# Designing a minibinder against a BON domain-containing protein from Pseudonocardia sp.

Target sequence: MSERYDPDAGRDPRREALDIETAVGVALGRNTRLHGHRITATAGPEGLLTLTGTVATQALRKEVELTCWTLPGVWTLHDELVVGRSTPHVPVRGAAS

Starting binder sequence: SPYVEEFARLLIRFVAYKLDGDDDDGKREFYRAQKEILASSSPEERREMQRIERAVARAAYRVFLRREAA

All structures and binding effects described here were predicted by computation, and none was measured.

## K18→D/K27→H

In the starting design, the first incumbent, K18 on binder helix 1 packed against target W69. K27 on helix 2 formed a salt bridge with target E65 while lying near the like-charged target R61.

The predicted effect of K18→D/K27→H was to reduce target engagement relative to the incumbent. D18 paired with target K62 but sat close to the acidic E65, and H27 made no lasting contact. The new salt bridge, and a hydrogen bond from binder Q50 to target W75, apparently did not repay the loss of both lysine contacts.

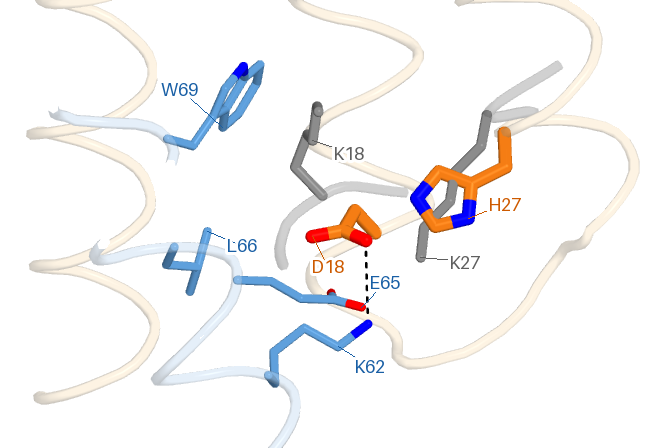
K18→D/K27→H near target K62, E65, L66 and W69, with old side chains in gray, new ones in orange and target residues in blue. The close-ups each come from a single predicted structure, whose polar contacts are dashed; the description keeps to bonds found in a majority of the models.

## G21→E/Q34→G

Binder G21, in a loop, only grazed target K62. Q34, on helix 2, packed against target W75 and hydrogen-bonded to its backbone.

With G21→E/Q34→G, predicted binding became far worse, and no reliable complex emerged. Glycine could supply neither of the glutamine's interactions and tends to destabilize helices, making Q34→G a plausible cause, although the loop mutation may have contributed.

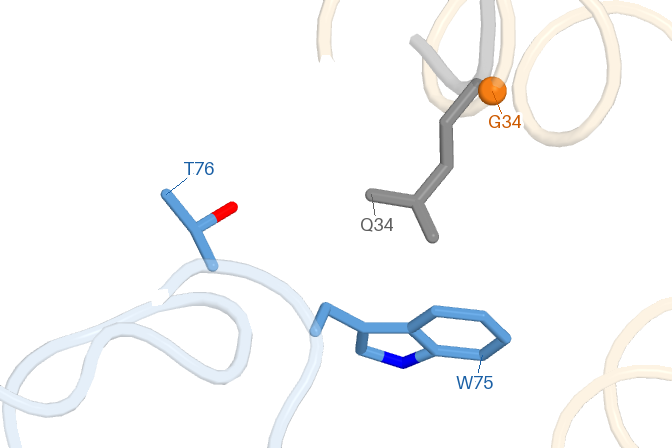
Q34→G overlaid on the incumbent's pose, beside target W75 and T76.

## R54→W/A57→T

Both positions lay on binder helix 3, where R54 rested on target P72 and A57 on target W69 and T70.

Given R54→W/A57→T, the design was expected to fall far short of the incumbent in binding. Its position on the target was uncertain, leaving no contacts to interpret. A rigid indole may have fitted poorly in place of a flexible arginine, and β-branched threonine suits a helix less well than alanine.

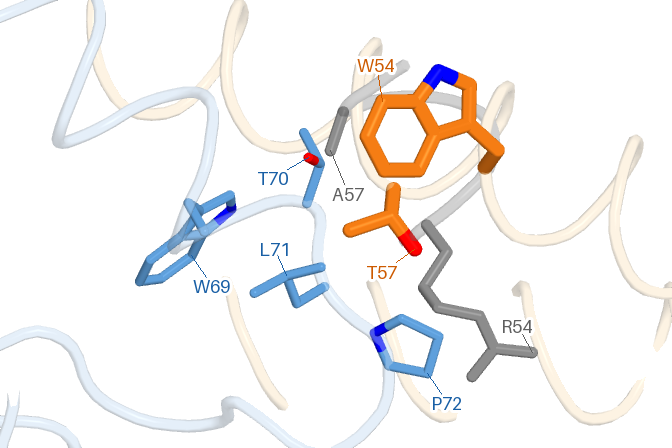
R54→W/A57→T with target W69, T70, L71 and P72.

## D20→S/R54→Y

Binder loop residue D20 made only marginal contact with target K62, while R54 packed against target P72.

Modelled target engagement was greatly reduced by D20→S/R54→Y. S20 had no persistent partner, and Y54 lay on target T70 instead of P72, while binder R58 lost its own contact with T70. The ring may have displaced that neighbor. Both aromatic replacements at position 54 had fared badly, though each came with a second mutation.

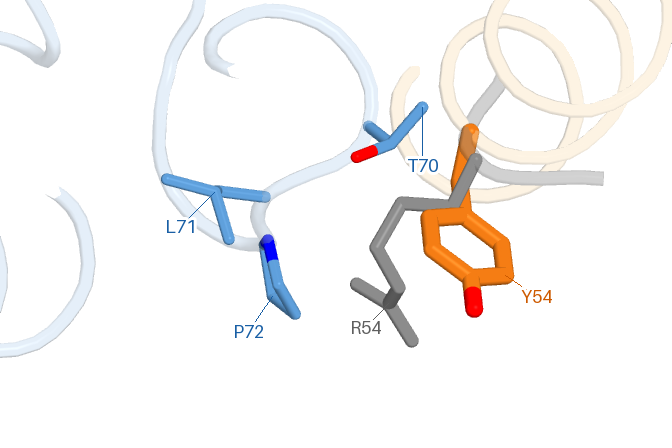
R54→Y with target T70, L71 and P72.

## E53→V/F64→Q

On binder helix 3, E53 packed against target W69 and hydrogen-bonded to it. Farther along, F64 covered target K62, E63 and L66.

When it came to E53→V/F64→Q, computed binding was much poorer, with no dependable placement of the binder. Valine could not form a side-chain hydrogen bond, and glutamine offered less nonpolar surface to target L66, so the helix probably lost support at two points.

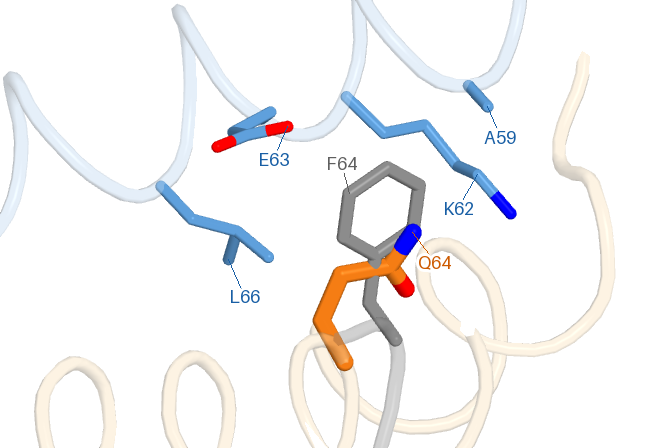
F64→Q with target A59, K62, E63 and L66.

## D20→N/Y61→W

Binder D20 lay at the fringe of the site, by target K62. Y61, on helix 3, hydrogen-bonded to target E63 and packed against E63, L66 and T70.

The D20→N/Y61→W design was expected to bind far less well than the incumbent, and it could not be placed with confidence. Since D20 had touched so little, suspicion fell on position 61, where tryptophan would have changed both the ring's shape and the location of its hydrogen-bond donor.

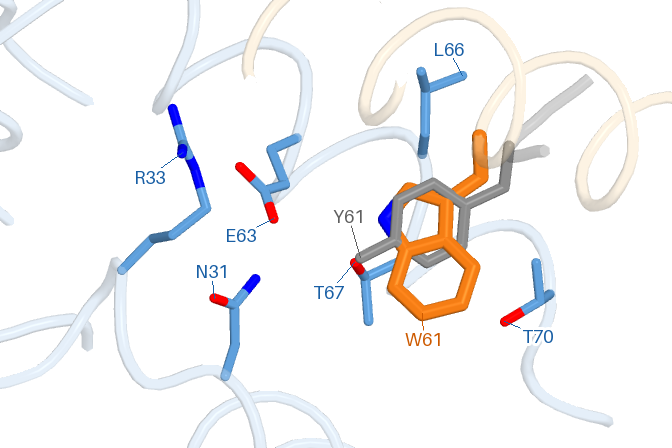
Y61→W with target N31, R33, E63, L66, T67 and T70.

## V15→A/Y31→H

V15, on binder helix 1, had no regular contact with the target. Y31, on helix 2, packed against target T76 and hydrogen-bonded to the backbone of L77.

V15→A/Y31→H lowered predicted engagement. A15 now met target W69, and H31 still rested on T76, but the bond to L77 was gone. That loss may have mattered in this setting, as may altered packing within the binder around position 15.

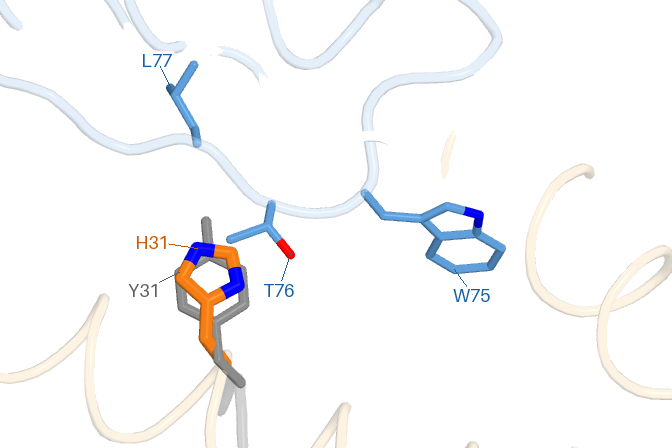
Y31→H with target W75, T76 and L77.

## F7→L/A57→L

F7, on binder helix 1, packed against target W75, and A57 sat against target W69 and T70.

For F7→L/A57→L, modelled binding was far weaker, and no convincing binding arrangement was found. Leucine at position 7 gave up an aromatic partner for W75, while at position 57 its forked side chain may have been awkward to fit beside W69. The two effects could not be separated.

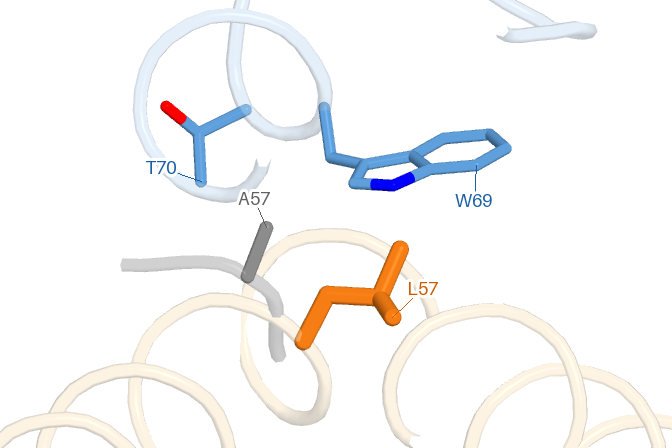
A57→L with target W69 and T70.

## E53→A/R58→D

Binder E53 supplied packing and a hydrogen bond to target W69, and R58, also on helix 3, lay against target T70.

Given E53→A/R58→D, the design was expected to trail the incumbent in binding. A53 made no sustained contact, and D58 scarcely reached T70. Both replacements were probably too short to span the gap between the helix and the target.

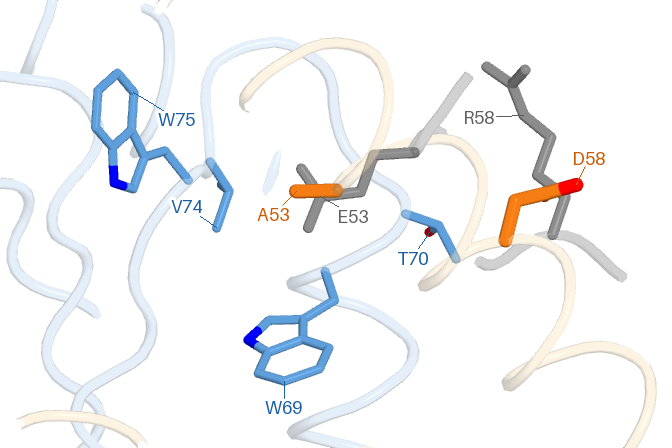
E53→A/R58→D with target W69, T70, V74 and W75.

## R46→K/L65→E

These helix 3 residues made only glancing contacts, binder R46 with target W75 and binder L65 with target R33 and E63.

The computed effect of R46→K/L65→E was a drop in engagement. K46 remained peripheral, and binder K18 gained packing against target L66. The binder's new E65 formed a salt bridge with target R33 but also approached target E63, where repulsion may have offset the gain.

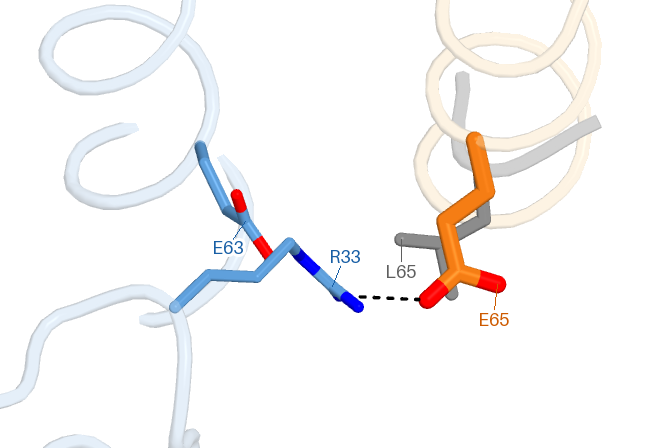
L65→E with target R33 and E63.

## G21→L/L65→H

Binder G21 brushed target K62, and binder L65 lightly touched target R33 and E63.

With G21→L/L65→H, predicted binding got worse. L21 found no stable partner. H65 hydrogen-bonded to target R33 and packed against E63, and binder K18 gained packing on target E65. However, binder Y61 lost both its hydrogen bond and its packing with E63. As with glutamate, a polar residue at position 65 seemed to win a contact with R33 at a cost near E63.

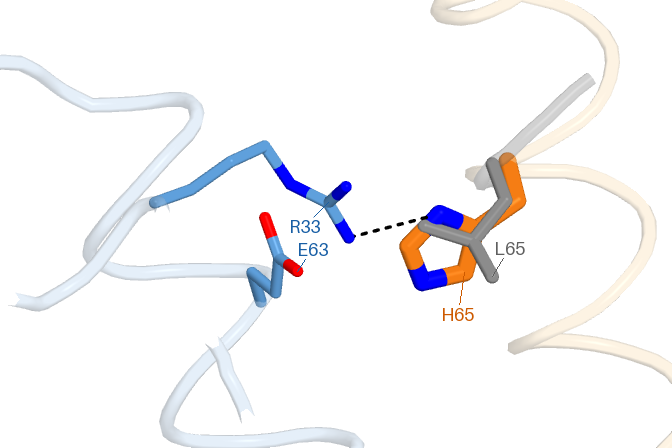
L65→H with target R33 and E63.

## Y31→D/A60→S

Binder Y31 engaged target T76 and the L77 backbone, whereas A60, on helix 3, lay just within reach of target L66 and W69.

The Y31→D/A60→S design was expected to rank far below the incumbent in binding, and its docking was unresolved. Aspartate may have been too short to pack against T76, and serine put a hydroxyl beside nonpolar surface. Both residues also tend to weaken helices.

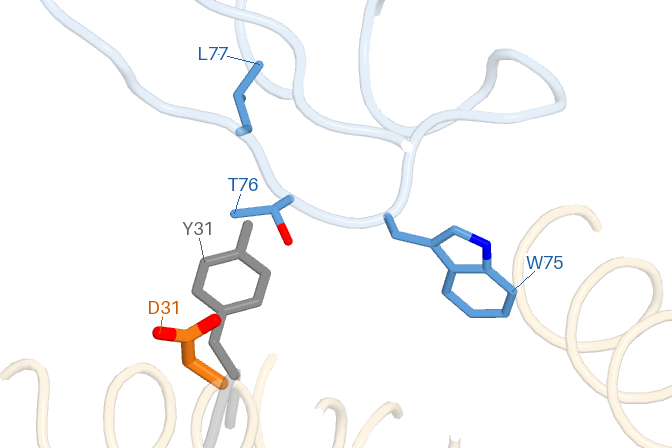
Y31→D overlaid on the incumbent's pose, beside target W75, T76 and L77.

## K18→W/F64→M

Binder K18 rested on target W69, and F64 on target K62, E63 and L66.

K18→W/F64→M reduced predicted engagement. W18 packed against target K62, E65 and L66, hydrogen-bonded to E65 and made a backbone hydrogen bond with K62. M64 kept all the phenylalanine's partners. Position 18 no longer met W69, however, and binder A57 lost target T70. These losses may have counted, but the contacts did not clearly explain the result.

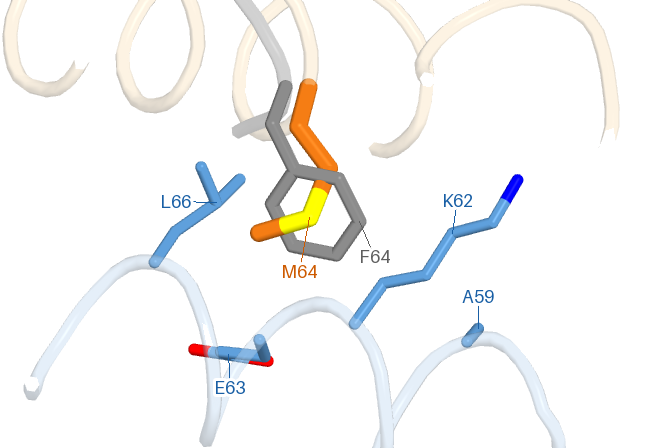
F64→M with target A59, K62, E63 and L66.

## F7→L/Y61→S

Binder F7 lay against target W75, while Y61 spanned target E63, L66 and T70 and hydrogen-bonded to E63.

When it came to F7→L/Y61→S, modelled binding fell steeply, and no trustworthy complex was obtained. Serine kept a hydroxyl but lacked the ring that had carried it to E63. Together with the tryptophan design, this suggested a need for tyrosine's particular shape, although F7→L may have shared the blame.

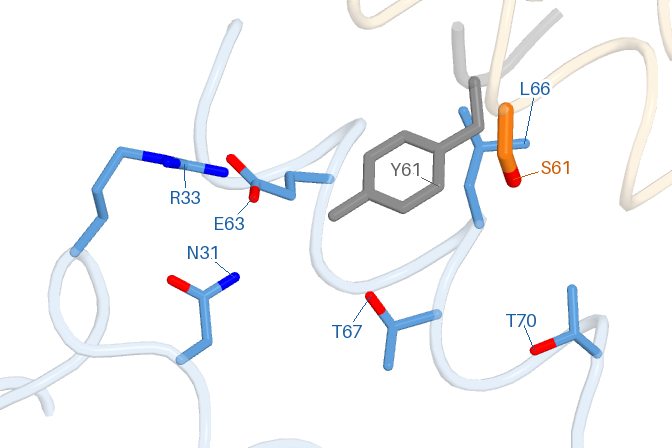
Y61→S with target N31, R33, E63, L66, T67 and T70.

## F7→L/R58→L

Binder F7 packed against target W75, and R58 against target T70.

Given F7→L/R58→L, the design was expected to bind less well than the incumbent. L7 no longer held W75, L58 made only faint contact with T70, and binder E53 lost both interactions with target W69. Neither leucine appeared to have enough reach. A complex did form here, so F7→L had probably not been the sole cause of the two larger declines that included it.

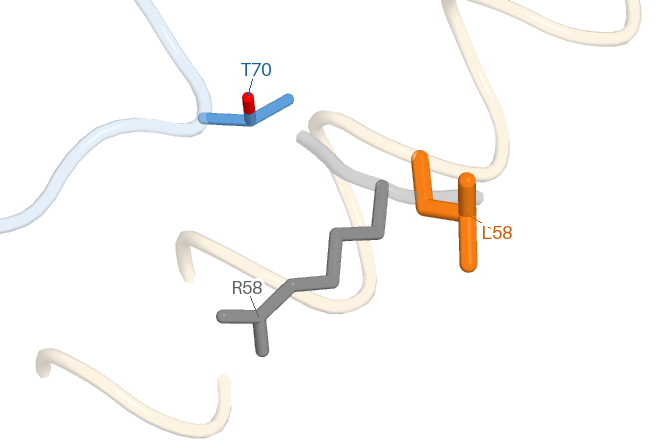
R58→L beside target T70.

## Y31→E/E53→K

Binder Y31 packed against target T76 and bonded to the L77 backbone. E53 packed against target W69 and hydrogen-bonded to it.

Predicted engagement was improved by Y31→E/E53→K, and this design became the incumbent. K53 kept the packing on W69 and hydrogen-bonded to the backbone of target W69, L71 and V74. Lysine probably suited this spot because its long chain could lie along the indole while its amino group reached carbonyl oxygens at the end of the target helix. Glutamate could not donate such bonds, and valine and alanine had no polar tip.

E31 retained T76, while binder K27 took over the bond to the L77 backbone and no longer lay near target R61. Binder F30 gained packing on target W69, and K18 on target E65. Tyrosine was therefore dispensable in this combination, though neither mutation could be credited alone.

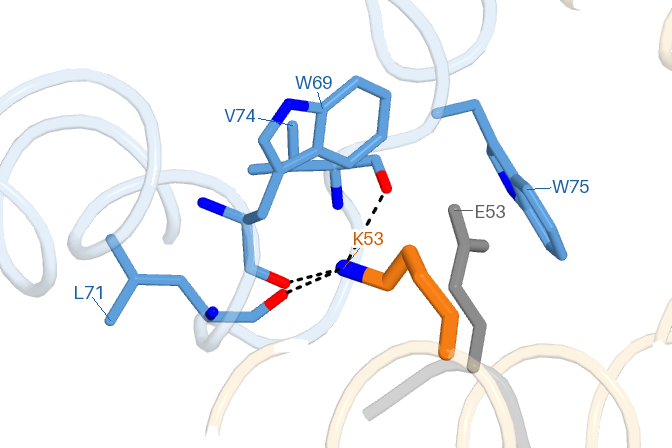
E53→K with target W69, L71, V74 and W75.

## K27→N/A57→M

In the new incumbent, binder K27 hydrogen-bonded to the backbone of target L77, and A57 packed against target W69 and T70.

With K27→N/A57→M, predicted binding got better, and both mutations were kept. N27 made no consistent contact, and binder K18 lost its packing on target E65. M57 met the same partners as alanine, so the contacts alone did not account for the gain. Unbranched, flexible methionine may have filled the space more fully than alanine and more easily than threonine or leucine, although those had been tried with different accompanying mutations.

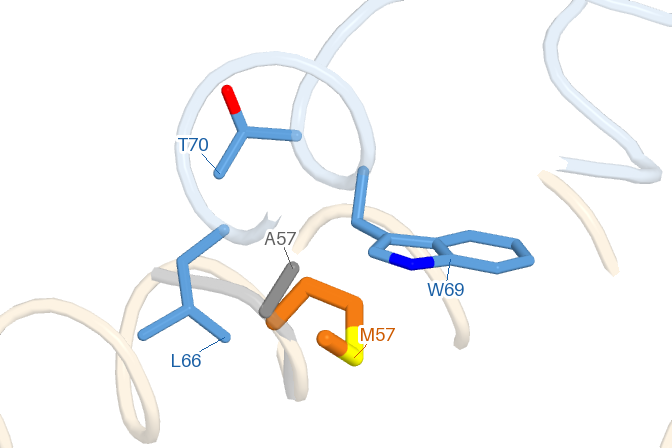
A57→M with target L66, W69 and T70.

## What the predictions favored

The best design carried K27→N/Y31→E/E53→K/A57→M. It had a confidently modelled interface and was predicted to bind far better than the starting design.

Final binder sequence: SPYVEEFARLLIRFVAYKLDGDDDDGNREFERAQKEILASSSPEERREMQRIKRAVMRAAYRVFLRREAA

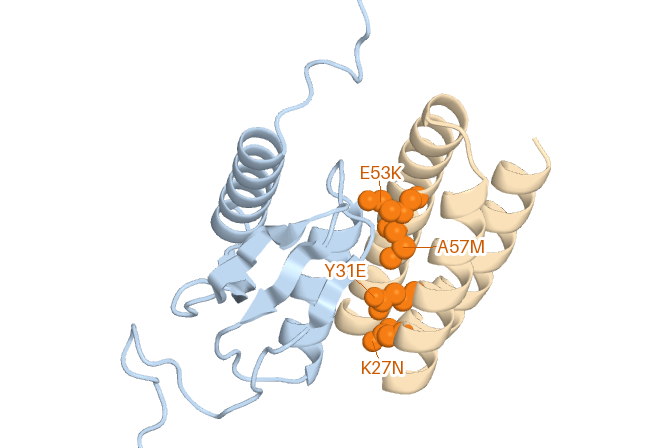
The whole final complex, with the target in pale blue, the binder in pale orange and side chains that differ from the start as orange spheres.

The predictions favored a binder that enclosed two target tryptophans. Target W75 was met by binder F7, Q34, L38, R46, M49 and Q50, with the glutamines adding hydrogen bonds to the nearby target backbone. Target W69 was covered by binder F14, F30, K53 and M57. The preferred combination had a long, positively charged donor at position 53 and a flexible nonpolar chain at 57.

Along the rest of binder helix 3, the models favored long arginines at 54 and 58 near target T70 to P72, tyrosine at 61 for target E63 and L66, and phenylalanine at 64 over target A59, K62, E63 and L66. On the other helices, binder K18 formed a salt bridge with target E65, and E31 rested on target T76.

Because mutations came in pairs, the cautions remained inferences. The predictions argued against shortening binder positions 7, 34, 53, 58 or 61, placing aromatic rings at 54 or branched side chains at 57, and adding polar contacts at 65 that disturbed the surroundings of target E63.